User: The target is an archaeal EfeO-type cupredoxin-like domain-containing protein, possibly just one domain of it, and the binder is a nanobody.

Target: MALSRISSVQNCDRPSGYVLLILDNKGLNDSIHRASPETPSITLSFQRGDTVNILVCNLDTVQSHGFAVSHYFDKGVTLRPGDAYKVSFVARDAGSFTIYCNVFCTVHPFMLGKLAVT

Starting nanobody: QVQLQESGGGLVQAGGSLRLSCAASGRTFGIIIAAWFRQTPGKEREFVAAINRNSDTTLYADSVKGRLTISRGNAKNTVSLQMNVLKPDDTAVYYCAALARFEYVVDAYWGQGTQVTVSS

A model of the two together, with the target as the first chain:
Amino acid sequence: MALSRISSVQNCDRPSGYVLLILDNKGLNDSIHRASPETPSITLSFQRGDTVNILVCNLDTVQSHGFAVSHYFDKGVTLRPGDAYKVSFVARDAGSFTIYCNVFCTVHPFMLGKLAVT
Amino acid sequence: QVQLQESGGGLVQAGGSLRLSCAASGRTFGIIIAAWFRQTPGKEREFVAAINRNSDTTLYADSVKGRLTISRGNAKNTVSLQMNVLKPDDTAVYYCAALARFEYVVDAYWGQGTQVTVSS
């Protein structure tokens, strides 16, 4: 697992070779606009052995948010307003895993996604 | 799976108080965060307050700080929202929510809501 902080959220507009995830006061990739919390806002799909490359950006101007992936990146990372991180890991184990906020925040139930590895 | 049931809503005059309760049942051992949200017609659900499993960390929306208090009961399956100095703007359906983890799956669970109406 590789983790590196990016000094500018402007890189979030043009991710090269990365899957882009946005955190803000509306959740993960604007998930709060969905009427049902049972419907995840995003599903990322990989095959076992793939390298997963994610650029996660906190575009909230006020609130910190967290980024974690169950099993693969449970330690997670805290993103202050305007922070961005590149996160990379190898999807060695097949299964269904949750992308979630590991930081106590105001949109916590809307900060859910799915990572599927086949 | 977790089931949540809110109670304690009702009609109260401005400046008054209410205490909301949320009872959790099912696989409650998986709950890591409990929260209250509220919603008025035509608007998105709004965060009110949250408390973690150990009750050592709480978070409040700025609009309710100092007036509303989230707490756990002595039994770990109950979360309460003490609401003081209520204002007409606090009128909403209040929803209990829980974030629960079972192995590699983290899910949110919601109650059906309880109406709070604050008259002037």
């Amino acid at each position: 697992m590789a983790l590196s902080r990016i000094s500018s959220v402007q890189n979030c507009d043009r991710p090269s070779g990365y899957v882009l995830l946005i955190l803000d006061n509306k959740g993960l990739n604007d998930s709060i606009h969905r009427a049902s919390p049972e419907t995840p806002s995003i599903t990322l799909s990989f095959q076992r052995g793939d390298t997963v490359n994610i650029l996660v950006c906190n575009l909230d101007t006020v609130q910190s948010h967290g980024f974690a992936v169950s099993h693969y990146f449970d330690k997670g990372v805290t993103l202050r307003p305007g922070d961005a991180y590149k996160v990379s890991f190898v999807a060695r184990d097949a299964g269904s895993f949750t992308i979630y906020c590991n930081v106590f925040c105001t949109v916590h139930p809307f900060m859910l996604g799915k990572l599927a590895v086949t | 799976q977790v089931q949540l049931q809110e109670s304690g809503g009702g009609l109260v005059q401005a400046g008054g108080s209410l205490r909301l309760s949320c009872a959790a049942s099912g696989r409650t051992f998986g709950i890591i965060i409990a929260a209250w949200f509220r919603q008025t017609p035509g608007k998105e659900r709004e965060f009110v307050a949250a408390i973690n499993r150990n009750s050592d960390t709480t978070l409040y929306a700025d609009s309710v700080k100092g007036r509303l208090t989230i707490s756990r009961g002595n039994a770990k399956n109950t979360v309460s929202l003490q609401m003081n100095v209520l204002k007409p703007d606090d009128t909403a359906v209040y929803y209990c929510a829980a974030l629960a983890r079972f192995e590699y799956v983290v899910d949110a669970y919601w109650g059906q809501g309880t109406q709070v109406t604050v008259s002037s």

Where is the site?

Reply: It spans the target's F104–L112 loop, the strand bearing T98 and Y100, loop residues S70, H71 and D74, and helical I32 and H33. Numbering runs sequentially along each chain, with no antibody scheme. All structures and binding effects here are computed, so treat them as plausible estimates rather than measurements.

User: What does L59→I do in the nanobody's CDR2?

Reply: L59 rests against target F104, C105 and T106. The variant scores below the starting design and has no reliable pose. Branching nearer the backbone may fit this surface poorly.

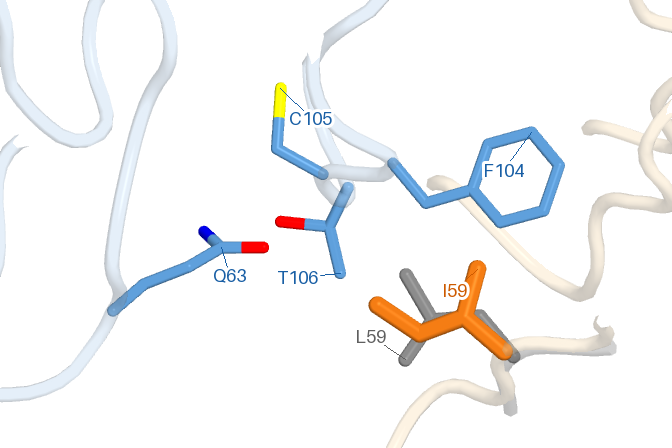
L59→I near target F104, C105 and T106, with the old side chain gray, the new one orange and target residues blue. Here and below, any dashes link polar atoms that lie close in one sampled model; only those that persist from model to model count as bonds in the text.

User: And L59→M?

Reply: Replacing the same leucine with a flexible chain is expected to hurt. The placement is again uncertain, suggesting that leucine's shape matters beyond its hydrophobicity.

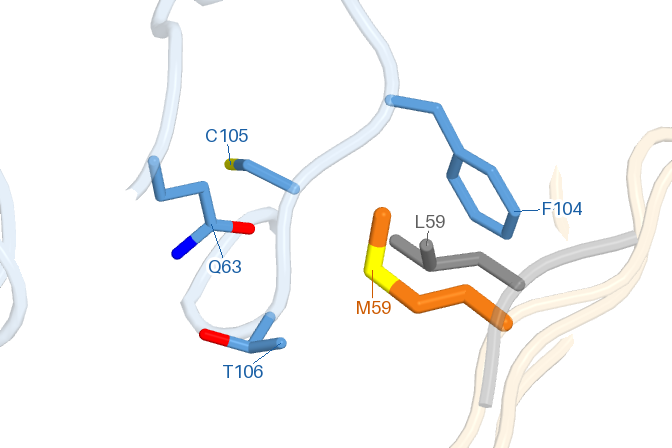
L59→M beside target F104, C105 and T106.

User: What about V106→Q in CDR3?

Reply: Binder V106 touches target T98, Y100 and L112, and makes a backbone hydrogen bond with T98. The variant is predicted to bind much more weakly, with no dependable pose. A longer, polar side chain probably suits this largely nonpolar patch badly.

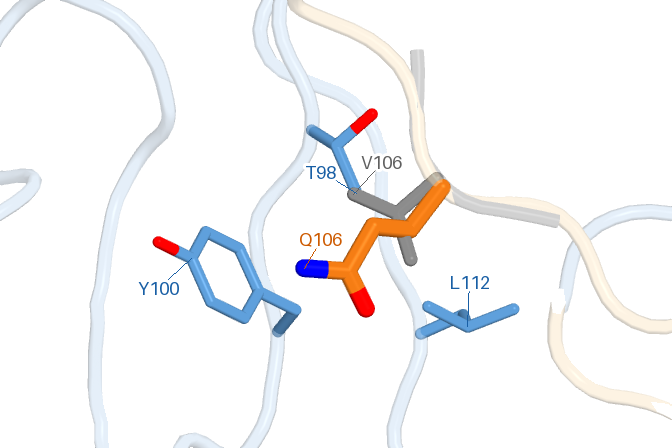
V106→Q with target T98, Y100 and L112.

User: How does A108→M fare?

Reply: This CDR3 alanine lies against target P109. The variant is inferior by the score and cannot be placed with confidence, perhaps because methionine needs more room.

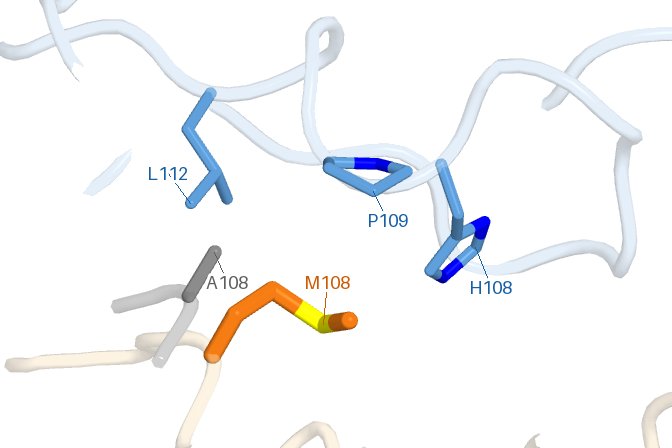
A108→M near target H108, P109 and L112.

User: And I51→L in CDR2?

Reply: Binder I51 only grazes target F104. The mutation is expected to reduce affinity and leaves the pose uncertain, which so marginal a contact does not explain.

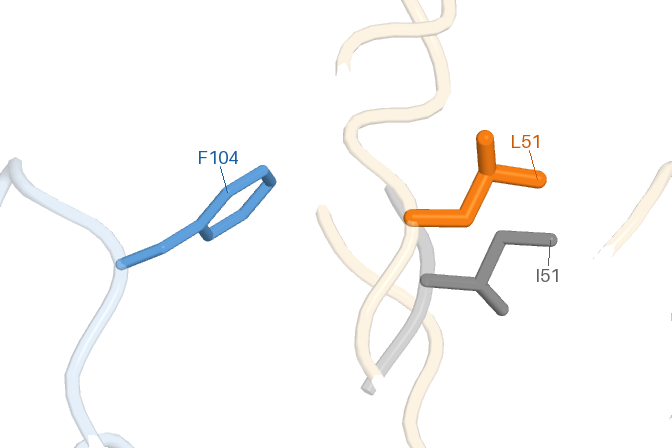
I51→L and target F104.

User: What happens with A108→I?

Reply: Isoleucine replaces the alanine touching target P109, and the variant scores below the starting design. No trustworthy pose emerges. As with methionine, crowding is a plausible cause.

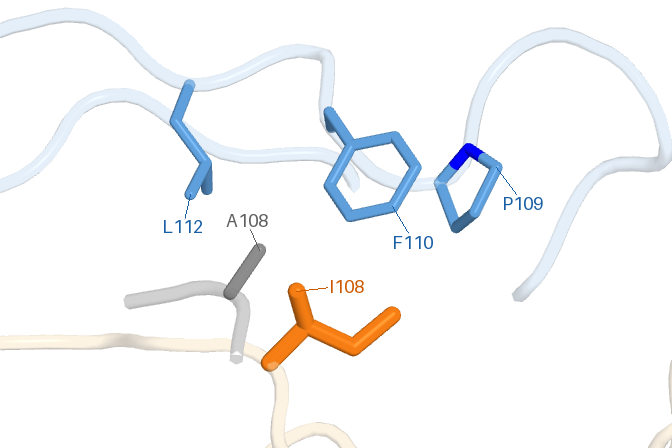
A108→I near target P109, F110 and L112.

User: What about Y104→H in CDR3?

Reply: Binder Y104 contacts target H71 and F97 and makes hydrogen bonds involving backbone atoms with S70 and T98. The mutation is expected to hurt. The pose becomes doubtful, so keeping a ring here seems insufficient.

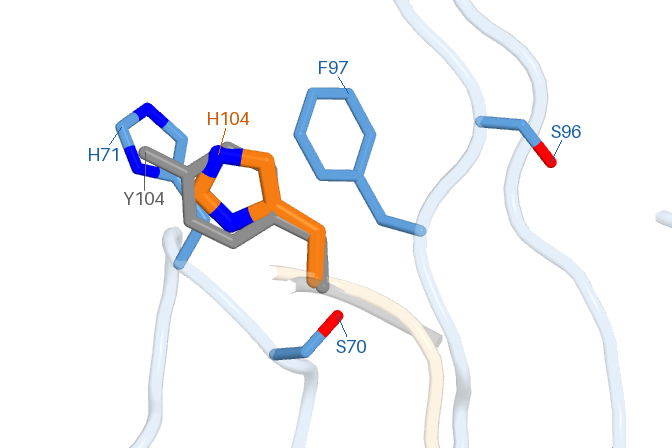
Y104→H among target S70, H71, S96 and F97.

User: And R101→H?

Reply: This CDR3 arginine forms a salt bridge with target D74 and a hydrogen bond to target Y100. The variant is far inferior by the score, without a credible pose. Shorter and mostly neutral, histidine probably cannot replace those bonds.

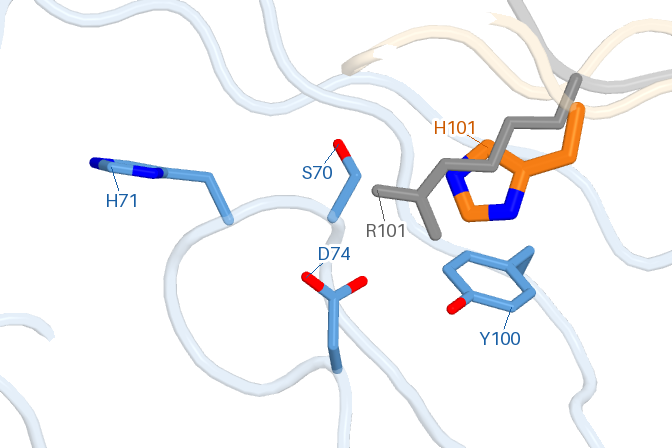
R101→H with target S70, H71, D74 and Y100.

User: How about Y104→N?

Reply: This removes the ring lying against target H71 and F97. The variant is predicted to bind more tightly and becomes the working design. Binder N104 loses the H71 contact but keeps F97 and the backbone bonds with S70 and T98, including a backbone-to-backbone bond to T98. That pairing may matter more than a ring, though the contacts do not explain why asparagine outdoes tyrosine and histidine.

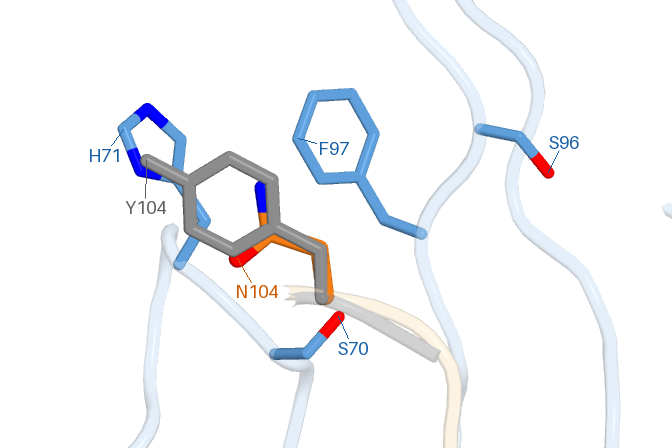
Y104→N among target S70, H71, S96 and F97.

User: On that background, what does R101→K do?

Reply: Lysine retains the charge of the arginine bonded to target D74 and Y100. It is expected to reduce affinity sharply, and the pose is unreliable. Arginine's reach and multiple hydrogen-bond donors may be needed to engage both partners.

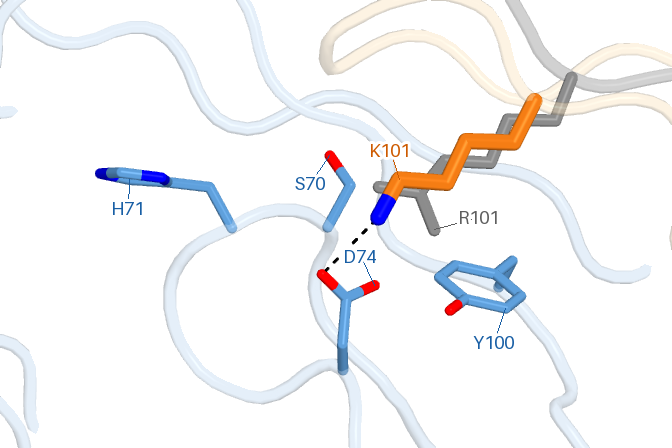
R101→K with target S70, H71, D74 and Y100.

User: And T57→Y in CDR2?

Reply: Binder T57 sits against target F104. The variant scores far below the working design. Tyrosine still touches F104, so the contacts offer no clear reason, although its bulk may be awkward.

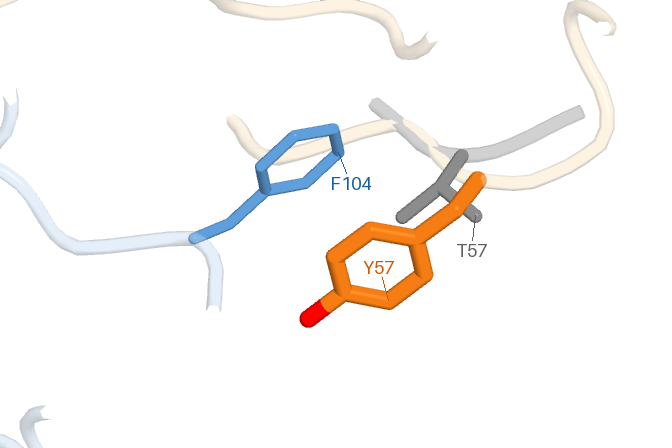
T57→Y beside target F104.

User: What about I33→D in CDR1?

Reply: Binder I33 leans on target F104 and H108. The variant is predicted to bind much more tightly, and the working design now carries Y104→N + I33→D. Aspartate keeps the F104 contact and hydrogen-bonds to H108, while binder E44 gains a contact with target I32. The likely benefit is that histidine gets a polar partner, which isoleucine cannot be.

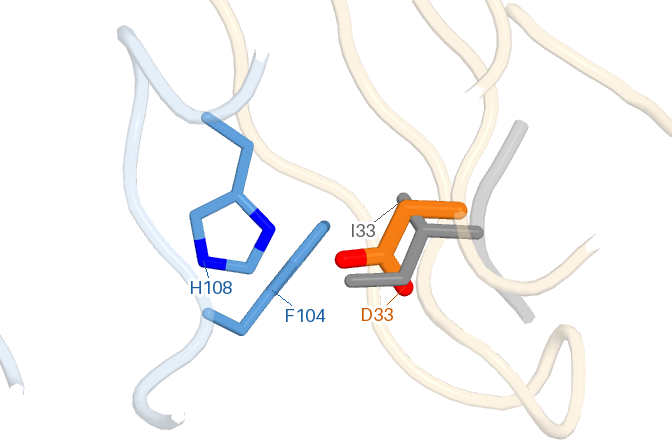
I33→D with target F104 and H108.

User: From there, how does T57→L do?

Reply: Swapping the threonine on target F104 for leucine leaves the score about level, so the working design stands. Leucine also touches F104, while binder E44 loses target I32. Extra hydrophobicity apparently adds little here.

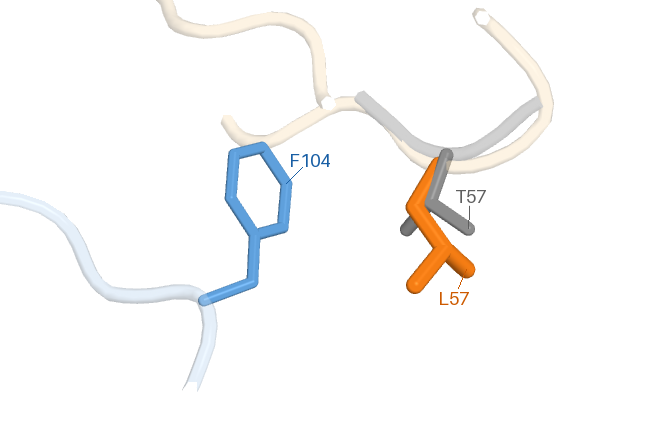
T57→L beside target F104.

User: And N52→D in CDR2?

Reply: Binder N52 also borders target F104. Predicted affinity is essentially unchanged, and asparagine stays. The similarly shaped aspartate preserves the contact, suggesting that charge matters little at this spot.

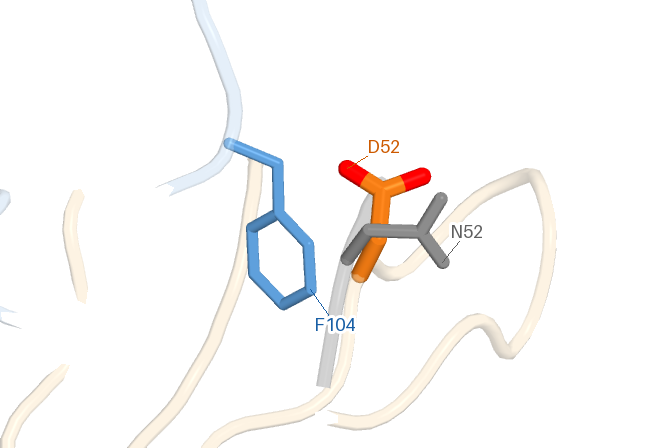
N52→D beside target F104.

User: What about T57→N?

Reply: An amide replaces the threonine against target F104. The variant scores about the same as the working design and is not carried forward. The contact persists, so this position seems to accept moderately sized residues of either polarity.

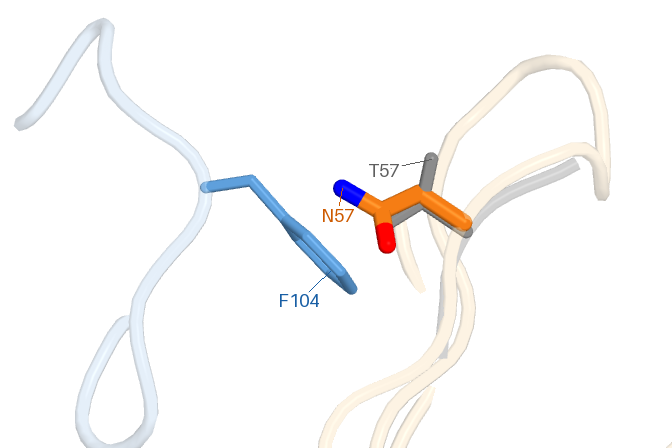
T57→N beside target F104.

User: And R101→N?

Reply: This replaces the arginine linking target D74 and Y100, and it is expected to hurt badly. Asparagine makes no lasting target contact, and the nanobody shifts. Binder D33 trades packing on target F104 for H108, binder F37 trades target P109 for I32, binder A97 meets target F110, and binder E44 leaves I32. Together with histidine and lysine, this suggests that arginine anchors the pose.

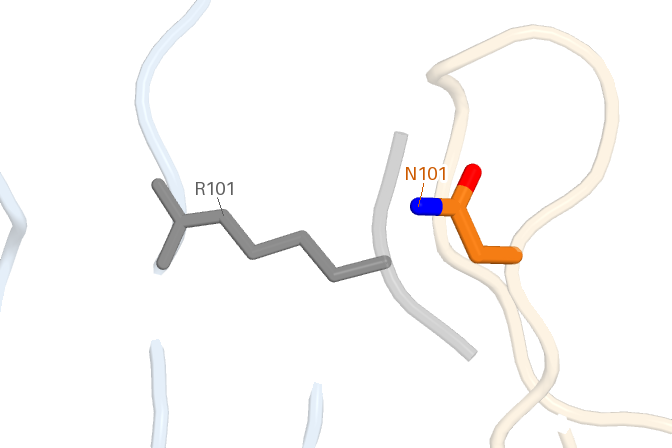
R101→N with the old binder laid onto the new pose and no target residue close enough to draw.

User: What does T57→Y do with binder D33 present?

Reply: Threonine's partner is still target F104, and the variant is inferior by the score. Tyrosine now only brushes F104, and binder E44 loses target I32. On both backgrounds, the ring may simply be too large.

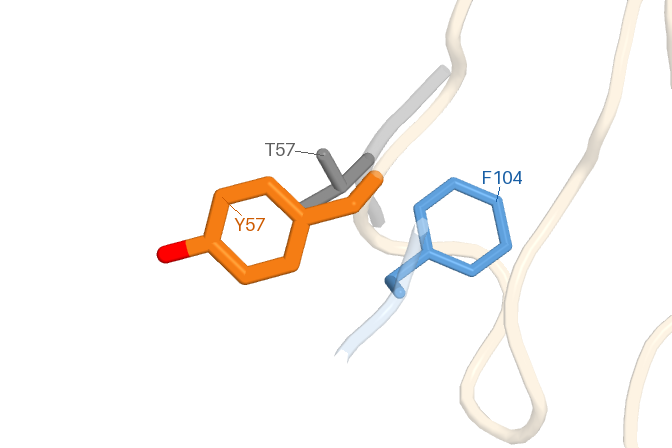
T57→Y and target F104.

User: And L99→A in CDR3?

Reply: In the working design, binder L99 nestles against target H108 and P109. The variant is predicted to bind more weakly. Alanine keeps only P109, and the pose moves. Binder D33 loses target F104 and its hydrogen bond to H108, packing against H108 and P109 instead. Binder A35 gains P109 while binder F37 loses it. Leucine's bulk probably holds this loop in position for the hydrogen bond.

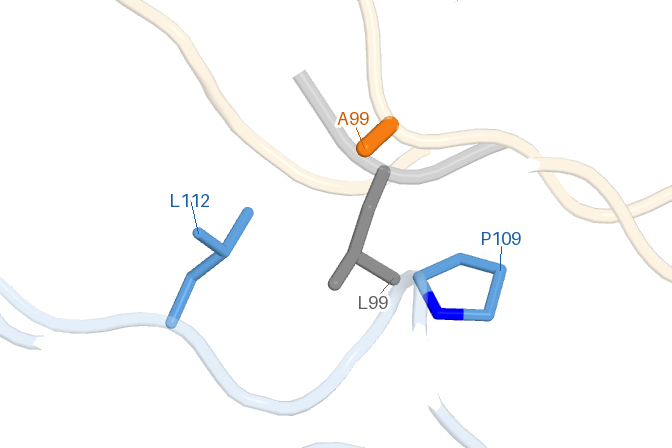
L99→A near target P109 and L112, with the old binder laid onto the new pose.

User: Which design is best overall?

Reply: The one with I33→D + Y104→N, which scores far above the start and has a confidently predicted interface.

Its sequence: QVQLQESGGGLVQAGGSLRLSCAASGRTFGIIDAAWFRQTPGKEREFVAAINRNSDTTLYADSVKGRLTISRGNAKNTVSLQMNVLKPDDTAVYYCAALARFENVVDAYWGQGTQVTVSS

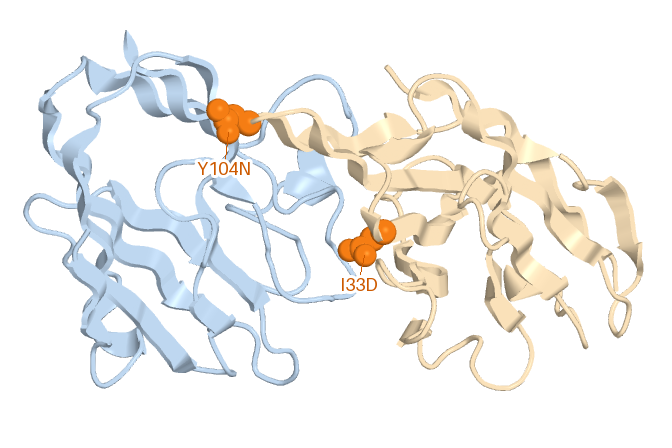
The final complex, with the target pale blue, the binder pale orange and the mutated side chains as orange spheres.

User: What does this target want from a binder?

Reply: The predictions favor arginine at binder 101 for target D74 and Y100, and aspartate at binder 33 for target H108. They also favor asparagine at binder 104, whose backbone pairs with target T98.

Nonpolar contacts appear to need the right size and shape: leucine at binder 59 against target F104 and C105, leucine at binder 99 against target H108 and P109, valine at binder 106 against target Y100 and L112, and a small alanine at binder 108 against target P109. Framework F37, E44, F47 and W110 also contact the target, but no variant tests them.

Binder 52 tolerates aspartate, and binder 57 tolerates leucine or asparagine. The predictions argue against replacing binder R101, even with lysine, and against enlarging binder A108, shrinking L99 or reshaping L59 or I51. They likewise disfavor tyrosine at binder 57, histidine at 104 and glutamine at 106.